# Nanobody variants at the surface of LexA

The target was the bacterial SOS-response repressor and protease LexA.

Target sequence: MLALSIVLKENRTNSNLSQEELAYRSNLDRIYISLLERGKRKPTLHALFSISSGLEIKTSDLIKQIESLL

Starting nanobody (numbered sequentially, without an antibody scheme): EVQLVESGGGLVQPGRSLTLSCAASGFTTPGAYTGWYRQAPGKQRELVAAISSDAIGYADSVKGRFTISRDNAKNSIYLQMNSLRPEDTALYYCAAVDRRIYTIYWGQGTQVTVSS

Predicted starting complex, target first:
Amino acid sequence: MLALSIVLKENRTNSNLSQEELAYRSNLDRIYISLLERGKRKPTLHALFSISSGLEIKTSDLIKQIESLL
Amino acid sequence: EVQLVESGGGLVQPGRSLTLSCAASGFTTPGAYTGWYRQAPGKQRELVAAISSDAIGYADSVKGRFTISRDNAKNSIYLQMNSLRPEDTALYYCAAVDRRIYTIYWGQGTQVTVSS
Repeated sequence: MLALSIVLKENRTNSNLSQEELAYRSNLDRIYISLLERGKRKPTLHALFSISSGLEIKTSDLIKQIESLL
Repeated sequence: EVQLVESGGGLVQPGRSLTLSCAASGFTTPGAYTGWYRQAPGKQRELVAAISSDAIGYADSVKGRFTISRDNAKNSIYLQMNSLRPEDTALYYCAAVDRRIYTIYWGQGTQVTVSS
């Protein structure tokens, strides 16, 4: 959970997106994004694809970052 | 060549504090995920704190007690460990991830032992 939370926040902030903006782009709830960034929720596979699309990066690149921190 | 050199470990009584330091060379800290991991005997290595350009995070077991920081001018990463408990006893590793190639680099580890 920690690895995902840090990677998500870093990539979101680096893209100059608020949690609300990322949620809108990803067709997800802002609260869901907040829970992920606080390590309080495990994402579904569908959510990871939606989030990476909202960040405009490959899902594989997002996952590689997470794996590198495990 | 990337090198990470930890220092600051030792034997301390419960409730006391330690500061771990990690001097980095061969890469710059602003462009990396950097963090502290620990491994207790018989347990898997776990990430306890991480810092990047725009994010800081902590494992639940250390929130409120540990603080990660970095000094980009000194290319160094620190872990301030307060209110230490016997279950914090572990070999602590500094690590860095080059975000371009996703390669993780490890320090040698520094032992922290919390015992009464």

All structures were computer models, and all effects on binding were predicted from them rather than measured.

## CDR1, CDR2 and the target's N-terminal helix

The first candidate carried Y33H in CDR1. The binder's Tyr33 lay against LexA's Val7, Glu10, Gln65 and Leu69 and hydrogen-bonded to Asn11 and Gln65. With this mutation, the binder was predicted to bind far less tightly, and the starting design remained the running best. The complex could not be modelled reliably; perhaps the smaller, more polar ring filled the site poorly.

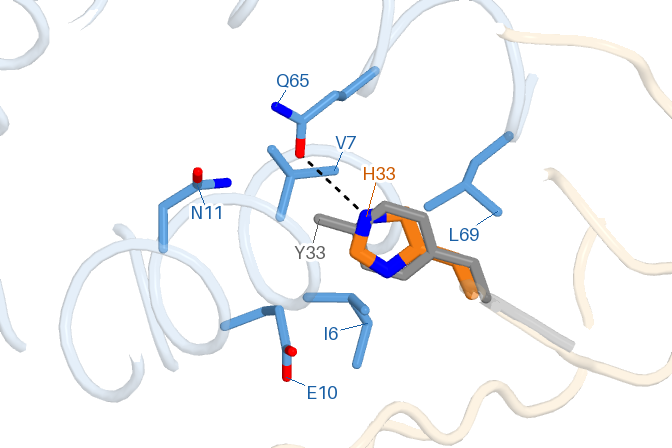
Y33H near LexA's Val7, Glu10, Gln65 and Leu69, with the old side chain gray, the new one orange and target residues blue. Throughout, dashed lines are the polar contacts of just the one model drawn; the discussion ignores those that don't recur across predictions.

The next candidate combined D54L in CDR2 with I101Y in CDR3. Asp54 touched the target's Thr13 and made a backbone hydrogen bond to Glu10, placing like charges close together; Ile101 had no steady contact. Judged against the running best, the pair improved predicted binding, and both were carried forward. Leu54 kept the backbone bond and rested on Glu10, Thr13 and Asn14, while Tyr101 grazed LexA's Lys64. The binder's Arg99 lost its salt bridge to Glu10. Relief of repulsion may have helped, but neither mutation was tested alone.

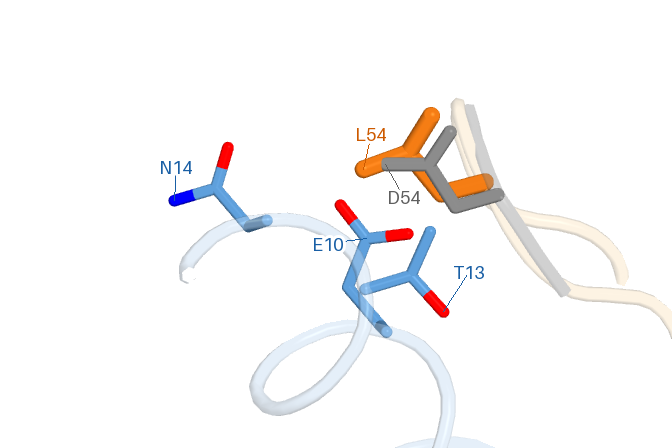
D54L beside LexA's Glu10, Thr13 and Asn14.

G57Y placed a ring in CDR2, where glycine had skimmed the target's Leu2 and Ile6. Incorporating it was predicted to reduce affinity greatly. No dependable binding geometry emerged, possibly because there was no room for a large side chain.

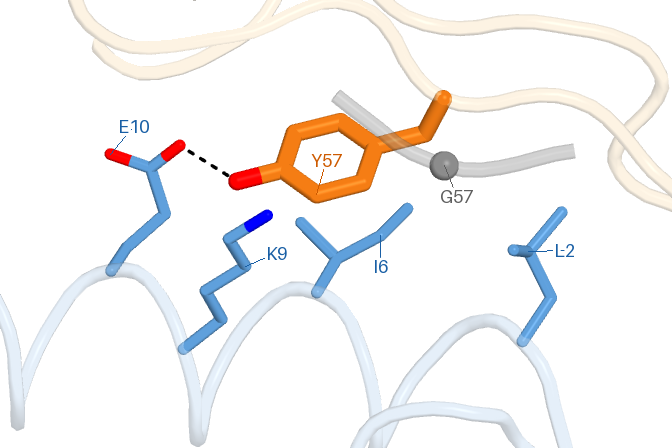
G57Y with LexA's Leu2, Ile6, Lys9 and Glu10.

G57R put a flexible, charged side chain at the same spot near Leu2 and Ile6. With arginine, the binder was expected to hold LexA far less tightly. Its placement was again uncertain. Both results suggested a need for glycine's small size or backbone freedom, and Gly57 stayed.

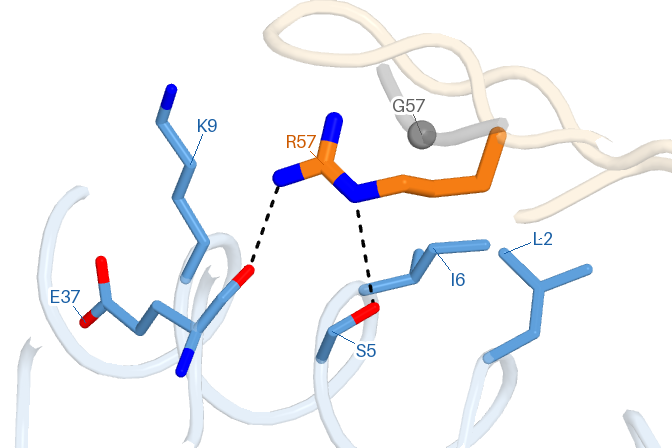
G57R with LexA's Leu2, Ser5, Ile6, Lys9 and Glu37.

## Across the N- and C-terminal helices

V97Y changed a CDR3 valine that sat against the target's Ser68. Compared with the running best, it gave much weaker computed binding. Tyr97 still met Ser68, but the binder's Tyr102 no longer packed against LexA's Gln65, so the added bulk may have disturbed the loop.

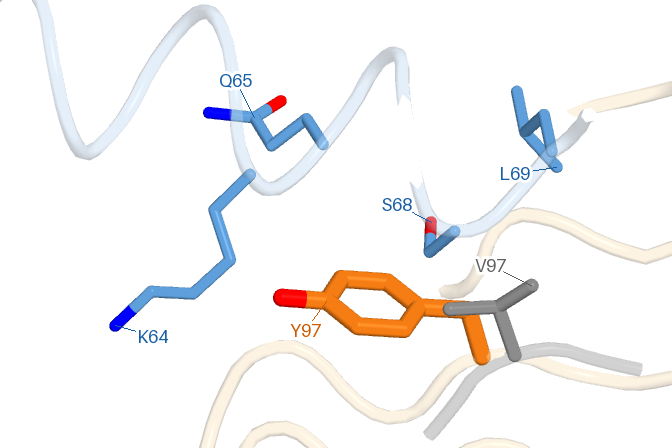
V97Y near LexA's Lys64, Gln65, Ser68 and Leu69.

Y33V and A50V came together. Tyr33 now spanned the target's Ile6, Val7, Glu10, Gln65 and Leu69, while Ala50 in CDR2 just reached Ile6. Incorporating both was predicted to lower affinity sharply. Val50 packed against Ile6, but Val33 only brushed Glu10 and Leu69. Although the binder's Arg99 regained its salt bridge, Glu10 lost packing from Ser52 and hydrogen bonds from Ser53 and the Leu54 backbone. The mutations' separate effects could not be resolved.

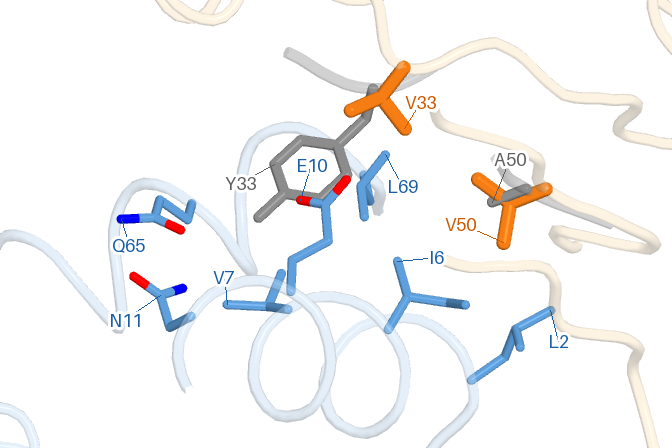
Y33V and A50V among LexA's Ile6, Val7, Glu10, Gln65 and Leu69.

S53N replaced a CDR2 serine that hydrogen-bonded to the target's Glu10. With it, the binder was predicted to bind about as tightly, and serine was retained. Asn53 hardly reached Glu10, suggesting that this bond contributed little.

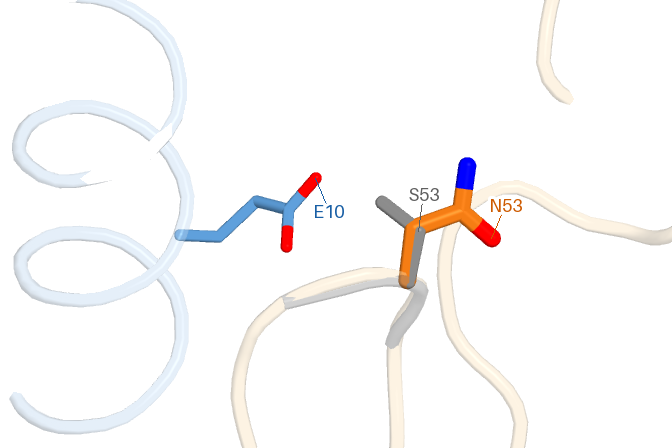
S53N beside LexA's Glu10.

V97N introduced an amide where the CDR3 valine met the target's Ser68. Relative to the running best, it diminished modelled binding. Asn97 kept that contact and added a hydrogen bond, yet the binder's Tyr102 again lost its packing against LexA's Gln65. Compact, nonpolar valine may have supported the loop better than either replacement.

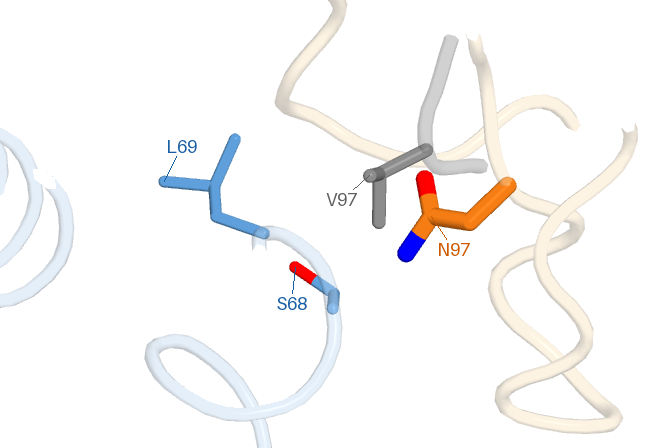
V97N beside LexA's Ser68 and Leu69.

Y33H was then tried in the design containing Leu54 and Tyr101, where Tyr33 bridged both target helices and hydrogen-bonded to Gln65. Incorporating it was expected to reduce affinity severely. As before, no trustworthy arrangement was found, so the intervening mutations apparently had not eased the dependence on tyrosine.

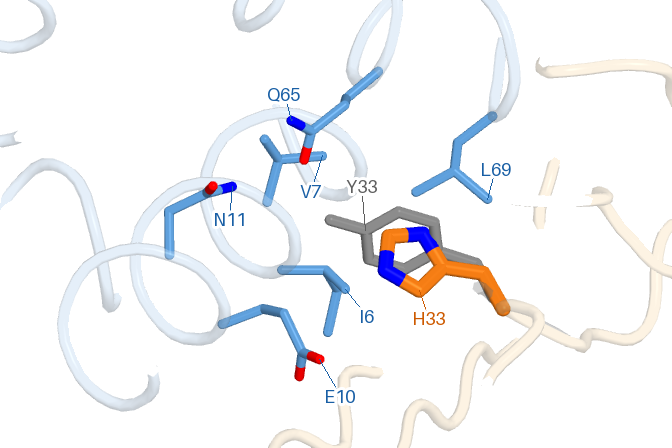
Y33H among LexA's Ile6, Val7, Glu10, Asn11, Gln65 and Leu69.

L54V shortened the CDR2 side chain lying across the target's Glu10, Thr13 and Asn14. With valine, the binder was predicted to bind less tightly. Val54 kept the backbone bond to Glu10 but touched Lys9 instead of Asn14. Glu10 also gained a backbone bond from the binder's Ser53 and lost contact with its Ala55. Branching close to the backbone may have shifted the loop.

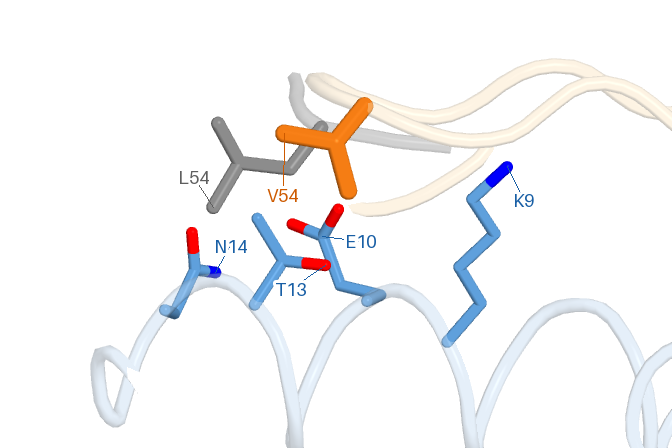
L54V with LexA's Lys9, Glu10, Thr13 and Asn14.

Y33W enlarged the CDR1 ring that spanned the helices and bonded to the target's Gln65. Judged against the running best, it greatly weakened predicted binding. Trp33 kept most of the packing but left Gln65 and hydrogen-bonded to Glu10. The binder's Arg99 regained its salt bridge, while Ser52, Ser53 and Leu54 each lost an interaction with Glu10. The larger ring probably disrupted the fit of CDR2 around that glutamate.

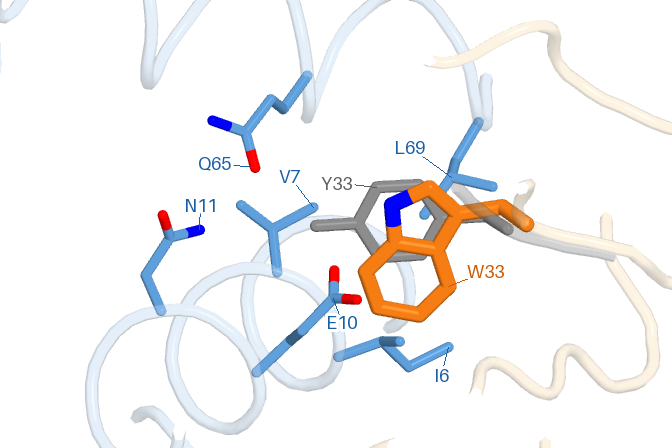
Y33W among LexA's Ile6, Val7, Glu10, Gln65 and Leu69.

## CDR3 and the target's C-terminal end

I104R replaced a CDR3 isoleucine in marginal contact with the target's Ser68. Incorporating it was predicted to boost affinity, and it joined the running best. Arg104 packed against Ser68 and hydrogen-bonded to the backbone of Ser68 and Leu70. Its long reach and hydrogen-bond donors likely suited the carbonyl oxygens exposed at the helix end.

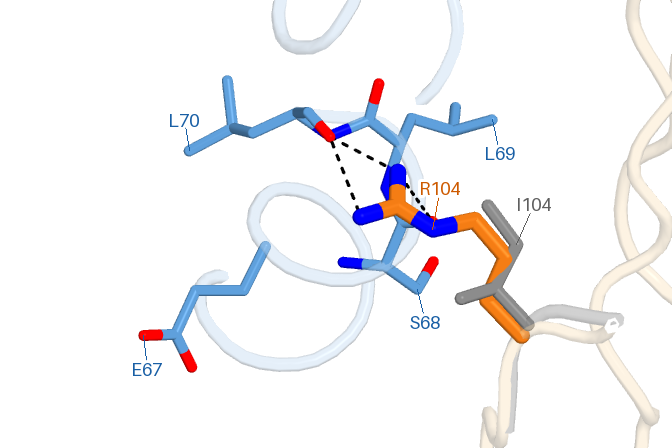
I104R near LexA's Glu67, Ser68, Leu69 and Leu70.

Y101F removed the hydroxyl from the CDR3 ring that grazed the target's Lys64. With phenylalanine, the binder was expected to bind about as tightly, and Tyr101 stayed. Contact with Lys64 remained faint, consistent with a dispensable hydroxyl.

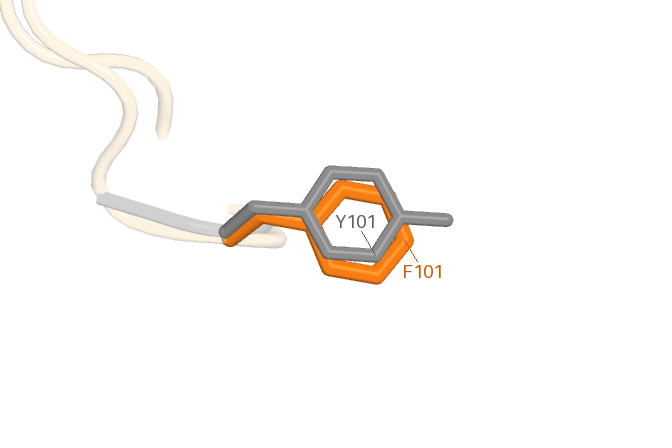
Y101F, with no target residue close enough to draw.

## CDR1 and CDR2 around the target's Glu10

S52K put a positive charge in CDR2, where serine both touched and hydrogen-bonded to the target's Glu10. Against the running best, it diminished computed binding. Lys52 touched Glu10 without a hydrogen bond or salt bridge. The binder's Ala55 gained a backbone bond to Glu10, but Leu54 stopped packing there. Lysine was probably too long to pair with so close a carboxylate.

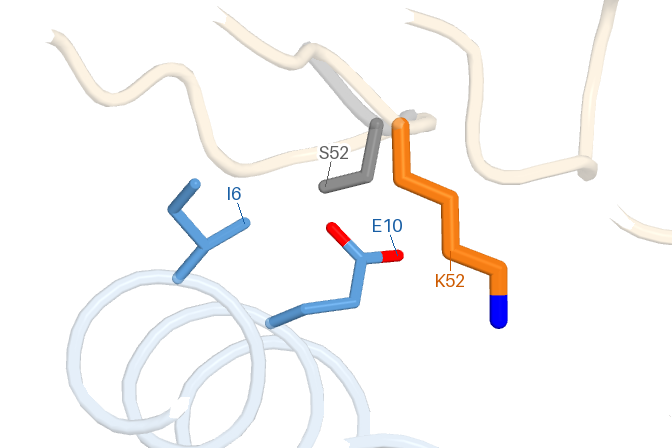
S52K beside LexA's Ile6 and Glu10.

G31P altered a CDR1 glycine that made no lasting contact with LexA. Incorporating it raised predicted affinity, and it was carried forward. Pro31 made no steady contact either, so contacts did not explain the gain. Proline may have stiffened the loop bearing Tyr33.

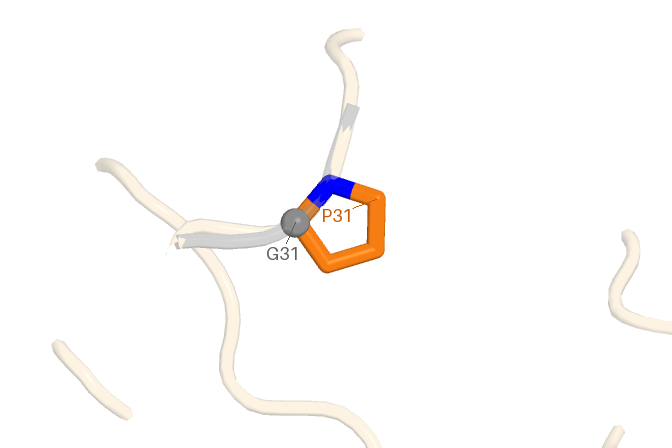
G31P, with no target residue near enough to show.

Y33T put a small hydroxyl-bearing residue in place of the CDR1 ring that reached from the target's Ile6 to Leu69. With threonine, the binder was predicted to bind less tightly. Thr33 touched only Leu69, presumably being too short to bridge the helices. The binder's Ser53 and Tyr102 lost their hydrogen bonds to Glu10 and Gln65, respectively, although Ala55 gained a backbone bond to Glu10.

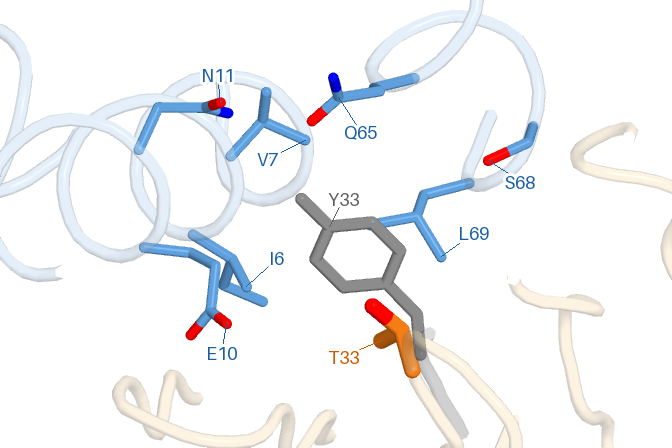
Y33T among LexA's Ile6, Val7, Glu10, Gln65 and Leu69.

L54N substituted a neutral amide for the CDR2 leucine resting on the target's Glu10, Thr13 and Asn14. Compared with the running best, it left predicted binding essentially unchanged, and leucine was kept. Asn54 retained the backbone bond and added a hydrogen bond to Glu10. That may have offset losing the Asn14 contact, the binder's Ser53 bond to Glu10, and a salt bridge between its Asp60 and LexA's Lys40.

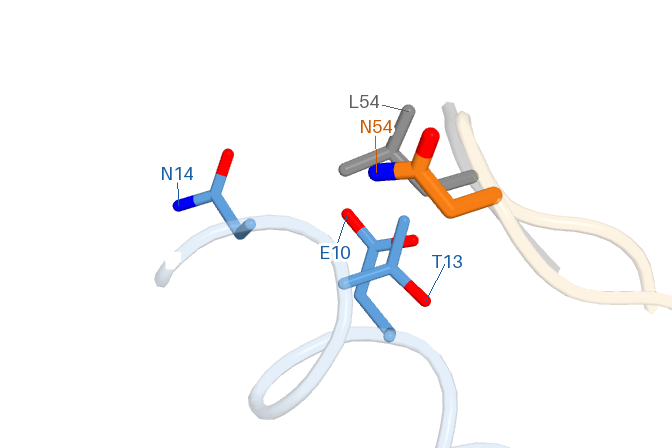
L54N beside LexA's Glu10, Thr13 and Asn14.

## CDR3 along the C-terminal helix

Y102A removed a CDR3 ring that lay against the target's Lys64 and Gln65 and hydrogen-bonded to the latter. Incorporating it was predicted to reduce affinity. Ala102 reached only Lys64, suggesting that the interactions with Gln65 mattered.

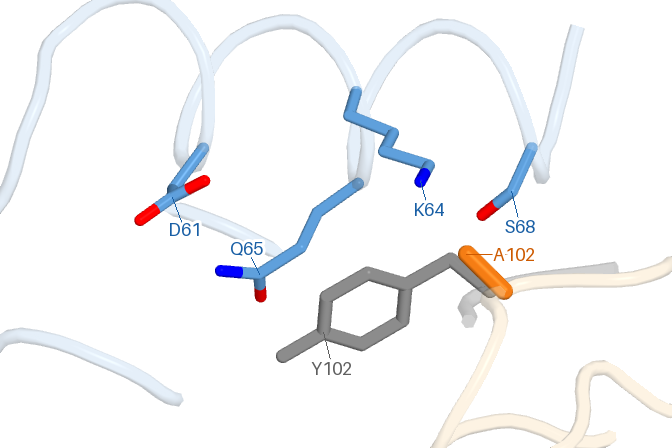
Y102A near LexA's Asp61, Lys64, Gln65 and Ser68.

R104Y replaced the CDR3 arginine bonded to the target's backbone at Ser68 and Leu70. Judged against the running best, it conferred far weaker modelled binding. Tyr104 merely brushed Ser68, and the binder's Lys63 no longer lay near LexA's like-charged Lys40. Like isoleucine, tyrosine made none of arginine's backbone bonds, which probably explained the loss.

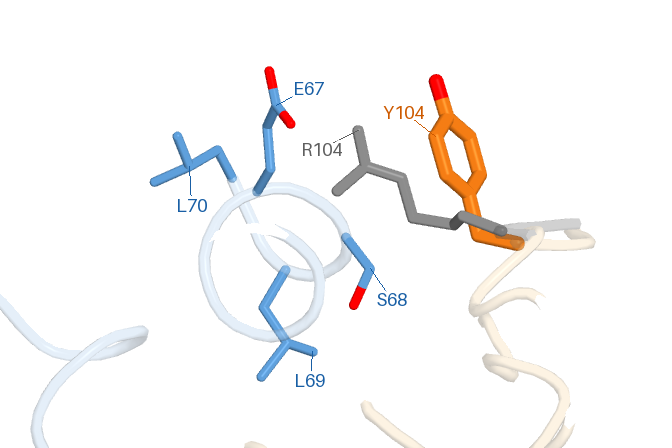
R104Y near LexA's Glu67, Ser68, Leu69 and Leu70.

## The whole interface

The best candidate overall carried G31P, D54L, I101Y and I104R. Its interface was modelled with confidence, and its predicted binding was far stronger than that of the start.

Final sequence: EVQLVESGGGLVQPGRSLTLSCAASGFTTPPAYTGWYRQAPGKQRELVAAISSLAIGYADSVKGRFTISRDNAKNSIYLQMNSLRPEDTALYYCAAVDRRYYTRYWGQGTQVTVSS

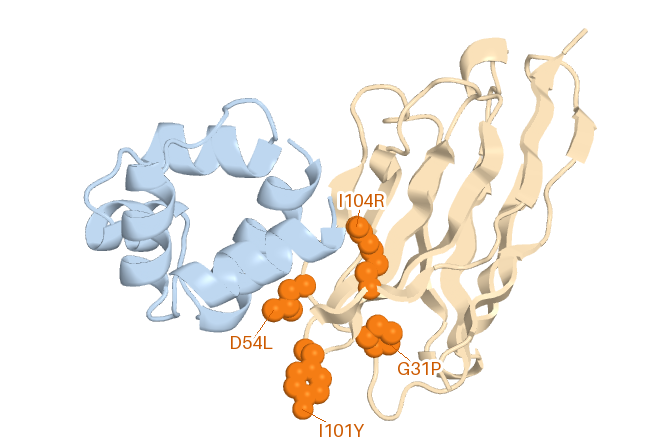
The final complex, with LexA pale blue, the binder pale orange and side chains that differ from the start as orange spheres.

The predictions favored a binder with Tyr33 bridging LexA's terminal helices and hydrogen-bonding to Gln65. Around the target's Glu10, they favored a short hydrogen-bond donor at binder position 52 and a neutral leucine or asparagine at 54. Along the C-terminal helix, they favored the binder's compact Val97, its aromatic Tyr102 against Gln65, and its Arg104 bonded to the target's backbone. Proline was preferred at binder position 31, while 53 and 101 tolerated conservative changes. The framework's Tyr37, Leu47 and Asp60 also contacted LexA but were never varied.

The changes to avoid, according to the predictions, were smaller or larger replacements for Tyr33, long or bulky side chains at 57, lysine at 52, valine at 54, a large or polar residue at 97, and loss of the ring at 102 or the arginine at 104.